A nanobody on the TonB C-terminal domain, change by change

Our target is a TonB C-terminal domain-containing protein, and the sequence we work with may be just one domain of it. TonB proteins help Gram-negative bacteria pass energy from the inner membrane to transporters in the outer membrane. Everything I show you, structures and outcomes alike, is computed; nothing here has been measured at the bench.

The target sequence: MHLIDRIQPNYPPIARAVGVQGQVILRAIISRQGTIANLQVVSGHPMLVKAAVDAVKQWRYRPYVLNGQPVEVETQITVNFLLSGG

The binder is a nanobody of 115 residues, and this is the first parent sequence: QVQLQESGGGLVQPGGSLRLSCAASGSTSGLLLMGWYRQPPGKQREWVATILSNGRKFYADSVKGRFAISRDNAKNTVYLQMNDLKPEDTAVYYCNALTMDELSWGQGTQVTVSS

This is the structural model for those sequences.
């Protein structure tokens, strides 16, 4: 699967202020047109989830072609929130 | 659009219990999570508890062991059971819900813990 438009999430200011970091794991349906058609939250700190969803919903993939036809694909997406050294 | 209605707030003595409810209505297909925040007097809104659509639950350290979040999927309603309440738990409690399209908030319900 080729990701062609990747929007970076904005680190939520409140999460940064209290030191919350980690991974948000989403399950996504990639449409026949390469867009995010559906998202489900698998895991992740609640203070980070909206930022991850807001970014990932804008992502674009190259359409996946099976037997000459574009098809929907389910994939797992991991979004990392790491605080830089400070 | 998701509409949220909180209920169950009130005045309680220290050590007491309250159960908050939050009913979601409107476009509730695609709910990713529901949860609770609170705003104590003179302070910023702070996170309390969240339940994901898959049932996983998360709590702020300050309420862990005293508060329990739960969900009735048939009613799209989330509950916050608050036990061993302390004066520091006094706040307006807000329910929220996240979908792919929006983050929605309720109007809040007042909880006052005072002797």
């Amino acid at each position: 699967m080729h990701l062609i438009d990747r929007i970076q999430p904005n680190y939520p200011p409140i999460a940064r202020a209290v030191g919350v970091q980690g991974q948000v794991i989403l399950r996504a349906i990639i449409s026949r047109q390469g867009t995010i058609a559906n998202l489900q939250v698998v895991s992740g700190h609640p203070m980070l989830v909206k930022a991850a969803v807001d970014a990932v919903k804008q992502w674009r993939y190259r359409p996946y072609v099976l037997n000459g036809q574009p098809v929907e694909v389910e994939t797992q997406i991991t979004v990392n929130f790491l605080l830089s050294g400070g | 659009q998701v509409q949220l209605q909180e209920s169950g707030g009130g005045l309680v003595q220290p050590g007491g219990s309250l159960r908050l409810s939050c009913a979601a209505s409107g476009s509730t297909s695609g709910l990713l999570l529901m949860g609770w925040y609170r705003q104590p007097p003179g302070k910023q809104r702070e996170w309390v508890a969240t339940i994901l659509s898959n049932g996983r639950k998360f709590y702020a350290d300050s309420v862990k062991g005293r508060f329990a979040i739960s969900r009735d999927n048939a009613k799209n309603t989330v509950y916050l059971q608050m036990n061993d309440l302390k004066p520091e738990d006094t706040a307006v409690y807000y329910c929220n819900a996240l979908t792919m399209d929006e983050l929605s908030w309720g109007q809040g319900t007042q909880v006052t813990v005072s002797s």

The site is a strand, a turn and a helix. The target strand runs from A37 to S43, the turn is G44 and H45, and the helix supplies P46, M47, V49, K50, V53 and K57. So the surface is mostly greasy, with valines and a proline, but it has two lysines and some exposed strand backbone. In the starting pose, binder L32 and L33 in CDR1 and L52 in CDR2 sit on the valines. W47, T50 and F58 gather around P46. N54 uses its side chain to hydrogen-bond the backbone of V42. In CDR3, L98 and L103 lie against K50, while M100 reaches I36, N38, L39 and K57.

Step one is L32A/R56I, and it is predicted to be severely damaging, so the parent sequence stays. L32, in CDR1, rests on target V41 and V53; R56, in CDR2, only grazes V42 and S43. With both changed, the binder has no reliable placement. Alanine offers much less greasy surface to the two valines, which may contribute, but the pair is not separated.

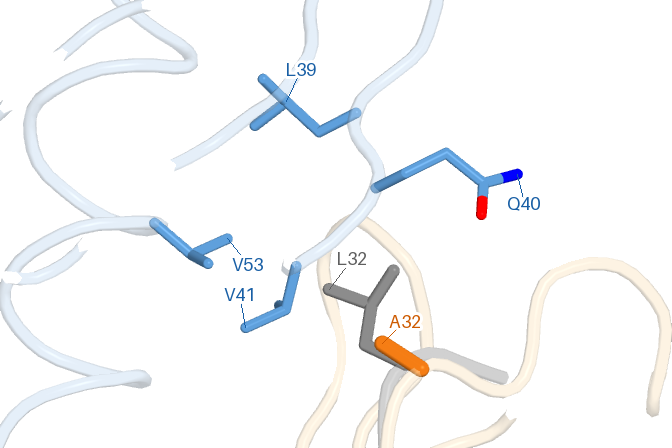
L32A laid onto the earlier design's pose, near target V41 and V53, with the old side chain gray, the new one orange and the target blue. Dashes in these pictures mark polar contacts in a single prediction; the text counts only contacts that most of the models share.

Step two is L32I/L98F/M100Q. This too is predicted to be severely damaging, and the parent sequence is kept. L32 covers V41 and V53, L98 lies on K50, and M100 reaches I36, N38, L39 and K57, with its own backbone also hydrogen-bonded to K57. The modelled pose is lost. Glutamine is more polar than methionine, a likely handicap among greasy neighbours, though three changes at once leave the blame open.

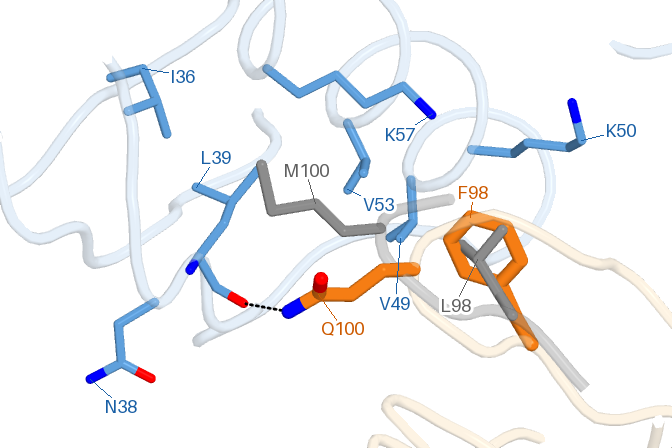
M100Q and L98F in CDR3, with target residues including L39, K50 and K57.

Step three is a single change, L98T, and the prediction is again severely damaging; we go back to the parent sequence. Here the effect belongs to one position. L98, in CDR3, lies along target K50, and with threonine the docking is no longer dependable. Threonine is shorter and more polar, so it probably covers the carbon chain of that lysine less well.

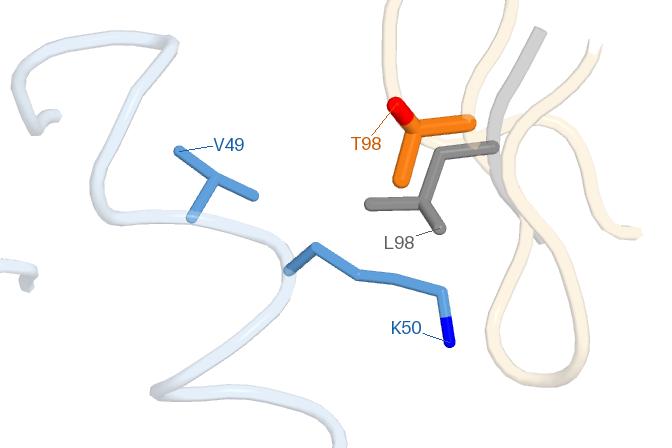
L98T beside target V49 and K50.

Step four is S53L/N54V/M100W, predicted to be severely damaging, and nothing is carried forward. S53 merely brushes Q40. N54 holds the backbone of V42 through its side chain, and M100 fills the patch around I36, N38, L39 and K57. No trustworthy pose survives. Valine cannot make the side-chain hydrogen bond that asparagine makes, which may be part of the loss; the other two changes may matter as much.

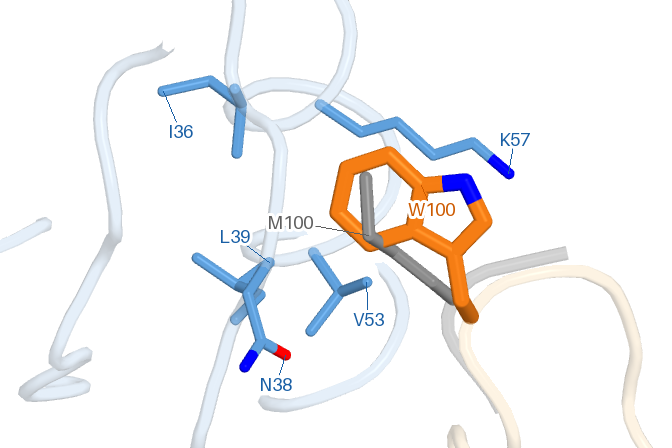
M100W in CDR3, with target I36, N38, L39, V53 and K57.

Step five is L33V, alone, and it is predicted to be severely damaging. The parent sequence stands. L33, in CDR1, sits on target V49. Valine is just as greasy and only a little smaller, yet the predicted placement falls apart. The contacts do not explain so large an effect from so small a trim.

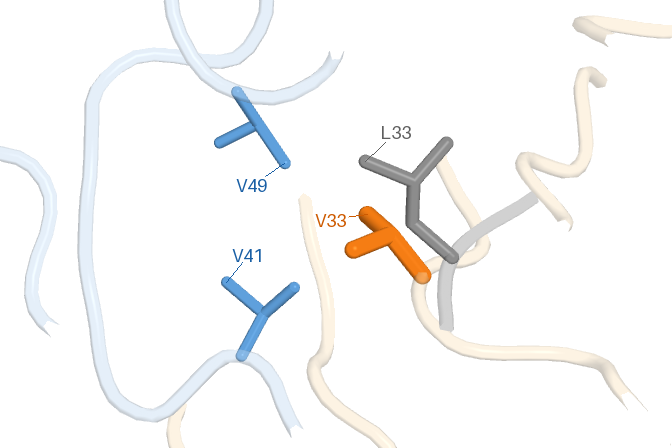
L33V in CDR1, near target V41 and V49.

Step six is L52K/N54D/L98T, and the call is severely damaging, so the parent sequence remains. L52 rests on V41, N54 bonds the backbone of V42, and L98 lies on K50. The complex loses its defined pose. L98T has already failed alone, which may be enough to account for this; the step tells us little about K52 or D54.

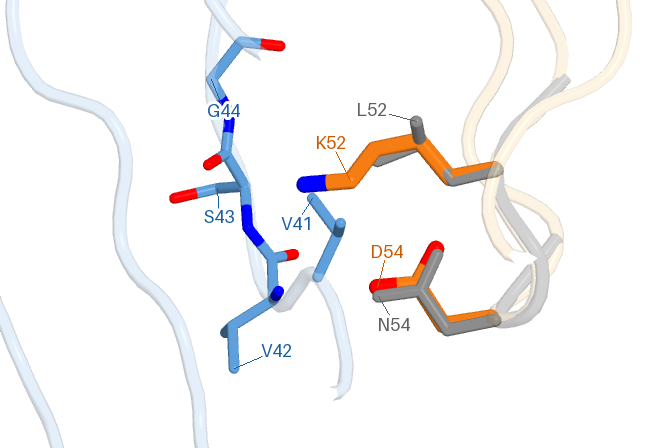
L52K and N54D laid onto the earlier design's pose, with target V41, V42, S43 and G44.

Step seven is S53G/F58D/D101K. It is predicted to be damaging, though less drastically than the steps before it, and the parent sequence holds. This time the pose survives. F58, at the end of CDR2, covers G44 and P46; D58 only grazes G44. G53 loses its light touch on Q40, and K101 still just brushes target K57. A small, charged aspartate is probably a poor substitute for an aromatic ring against proline, but the three changes are not tested apart.

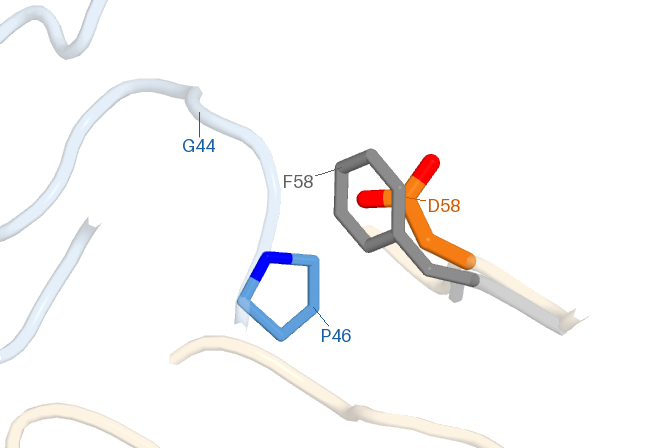
F58D in CDR2, with target G44 and P46.

Step eight is L52F/R56K, and it is predicted to be advantageous. Both changes enter the parent sequence. L52 touches only V41, whereas F52 spreads over V41, S43, P46 and V49. R56 barely meets the strand, while K56 hydrogen-bonds the backbone of V42 through its side chain. F58 gives up its contact with G44 along the way. The larger aromatic ring plausibly buries more of the greasy surface, although the two changes share the credit.

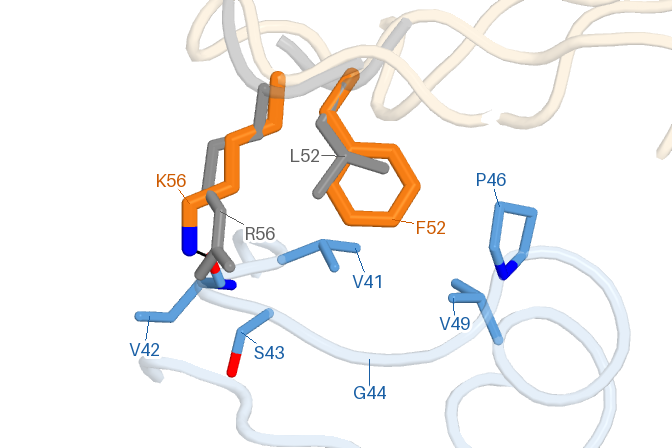
L52F and R56K in CDR2, with target residues including V41, V42, P46 and V49.

Step nine is T28V, and it is predicted to be tolerated: no real difference, so the parent sequence is left as it is. Position 28, in CDR1, has no steady contact with the target before or after. A change out there has little to gain or lose at the interface.

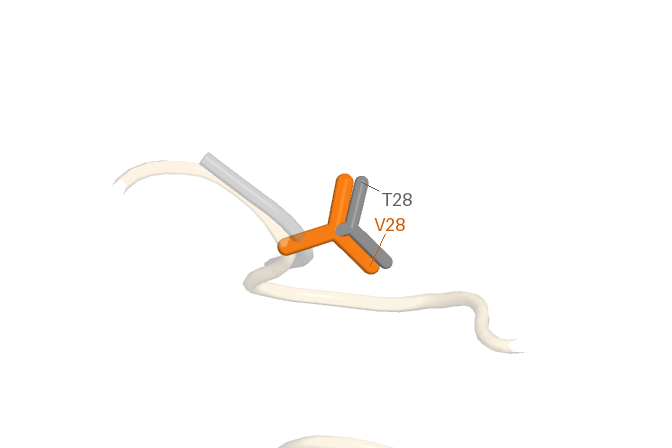
T28V in CDR1, with no target residue close enough to be drawn.

Step ten is L103E, by itself, and the prediction is advantageous; E103 joins the parent sequence. L103, in CDR3, lies against target K50, and so does E103. The partner is the same but the chemistry is different. Glutamate's negative charge probably suits the positive lysine better than a greasy leucine does.

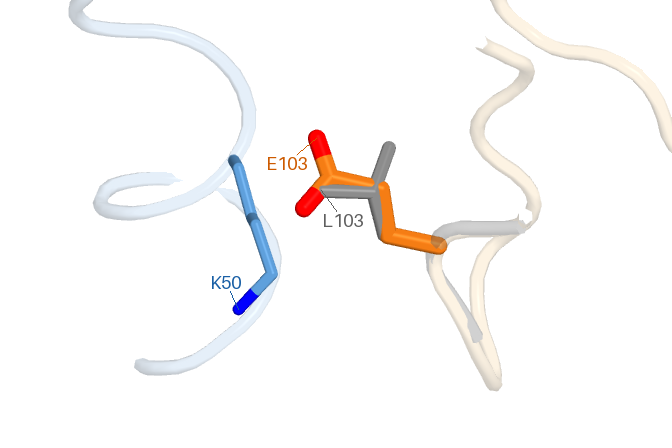
L103E in CDR3, beside target K50.

Step eleven is L33H/K56A, predicted to be severely damaging, and the parent sequence stays. H33 still sits on V49. A56 touches nothing steadily, so the hydrogen bond from K56 to the V42 backbone is gone. Nearby, F52 leaves S43 and N54 drops a bond to the V41 backbone. Alanine has no polar group with which to replace the lysine's bond, a plausible part of the damage, but H33 may contribute too.

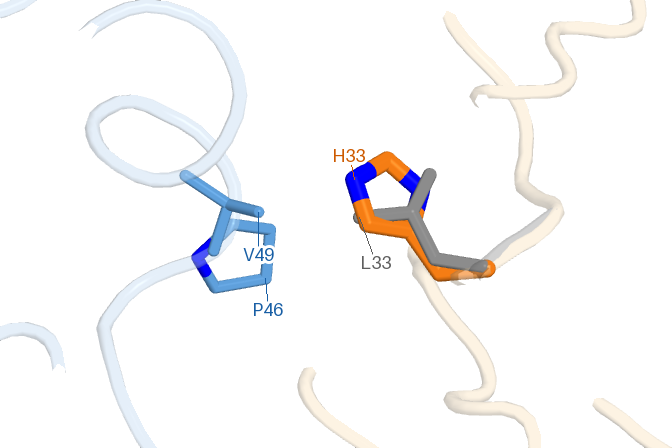
L33H in CDR1, with target P46 and V49.

Step twelve is F52A/D101Y, and it is predicted to be severely damaging. We keep the parent sequence. F52 covers V41, S43, P46 and V49; A52 has no steady contact at all. Y101, like D101, only brushes target K57. Elsewhere L32 loses V41 and K56 loses its bond to V42. Removing a whole aromatic ring probably leaves a gap in the middle of the interface, though Y101 is not cleared.

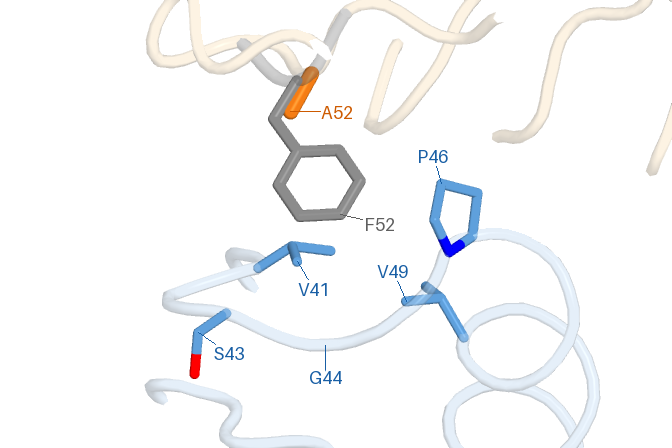
F52A in CDR2, with target residues including V41, S43, P46 and V49.

Step thirteen is L33F/T50S/N54H, predicted to be damaging, and again not extremely so; the parent sequence is unchanged. F33 keeps V49 and S50 keeps P46. N54 bonds the backbone of both V41 and V42, while H54 keeps only V41. F52 loses S43 and K56 loses V42, against one gain, a hydrogen bond from the backbone of D101 to target K57. Fewer bonds to the strand may be the reason, but no single change can be blamed.

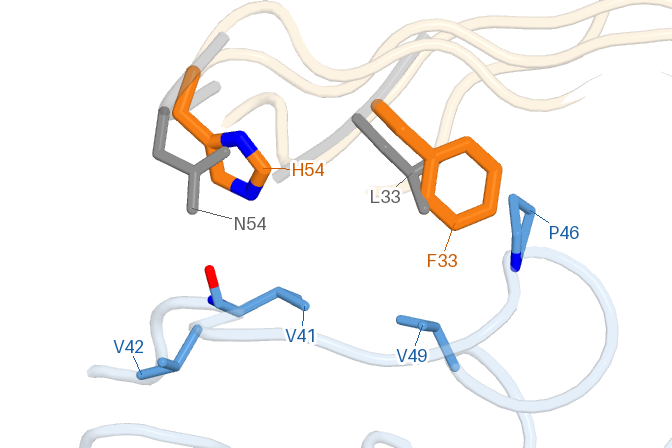
N54H and L33F, with target V41, V42, P46 and V49.

Step fourteen is T50I, alone, and the prediction is severely damaging, so threonine stays in the parent sequence. T50, in CDR2, sits against P46. With isoleucine there, no firm pose comes back. Isoleucine is greasier but also bulkier and lacks the hydroxyl; perhaps the spot has no room for it, though the contacts alone cannot settle that.

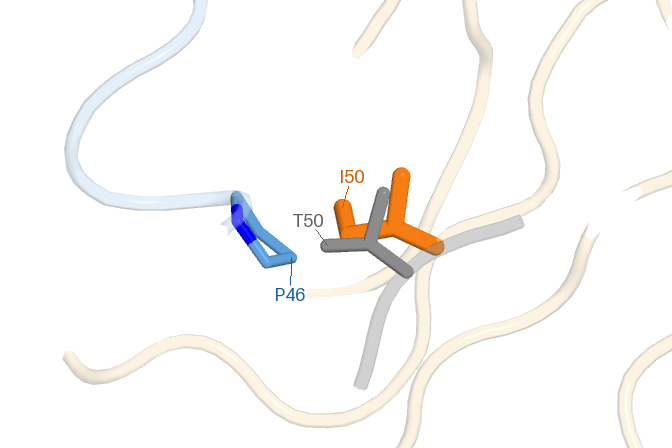
T50I in CDR2, beside target P46.

Step fifteen is L31I/L33T/F58Y, predicted to be advantageous, and all three changes go into the parent sequence. Position 31 has no steady contact before or after. T33 only grazes V41 and V49, where L33 sat firmly on V49. Y58 keeps P46, regains G44, and adds a side-chain hydrogen bond to the G44 backbone. Tyrosine keeps the ring and brings a hydroxyl, which likely helps, but the three changes are judged together.

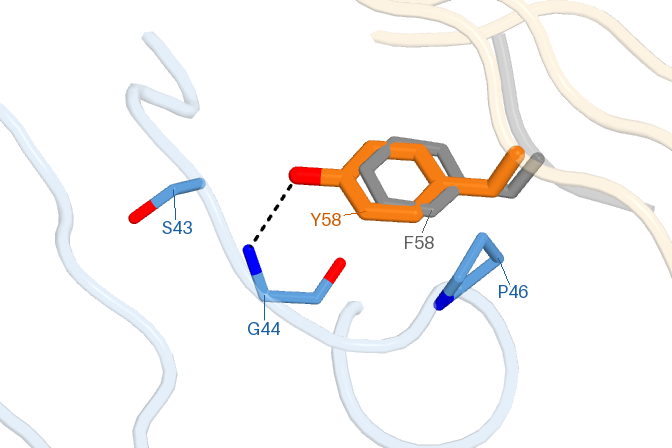
F58Y in CDR2, with target S43, G44 and P46.

Step sixteen is K57I, a change to the binder's own K57, and it is predicted to be tolerated, with no meaningful difference. The parent sequence keeps its lysine. This residue has no steady contact with the target in either form. M100 loses N38, evidently at little predicted cost.

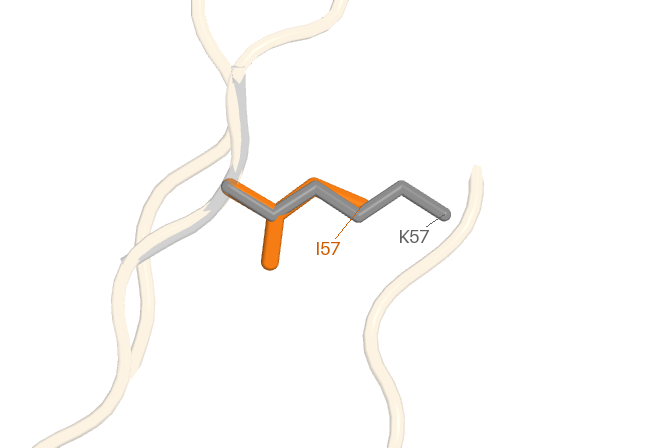
K57I in CDR2 of the binder, with no target residue close enough to be drawn.

That leaves the design from step fifteen as the best overall. It differs from the start by L31I, L33T, L52F, R56K, F58Y and L103E, and is predicted to be far better, with a confident modelled interface.

The final sequence: QVQLQESGGGLVQPGGSLRLSCAASGSTSGILTMGWYRQPPGKQREWVATIFSNGKKYYADSVKGRFAISRDNAKNTVYLQMNDLKPEDTAVYYCNALTMDEESWGQGTQVTVSS

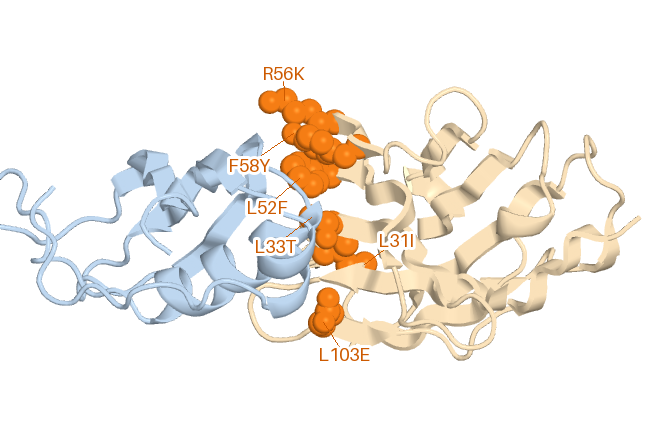
The whole final complex, target pale blue and binder pale orange, with the side chains that differ from the start as orange spheres.

So what does this target want from a binder? The predictions favor a broad aromatic at 52, over V41, S43, P46 and V49, and an aromatic at 58 against G44 and P46, where tyrosine can also bond the strand's end. They favor side chains that hydrogen-bond the backbone of V42, from N54 and K56, and an acid at 103 facing target K50, the clearest gain because it was tested alone. Leucine at 98 and threonine at 50 look worth keeping, since L98T and T50I each fail alone. L32 and M100 are best left in place too, with more doubt, because their replacements were only tried in company. Position 33 stays puzzling: valine fails alone, yet threonine sits in the best design. What to avoid, on these predictions, is shrinking the ring at 52, putting a small acid at 58, or giving up the polar groups that hold the strand backbone. Positions 28 and the binder's 57 make no steady contact, and the single changes tried there neither help nor hurt.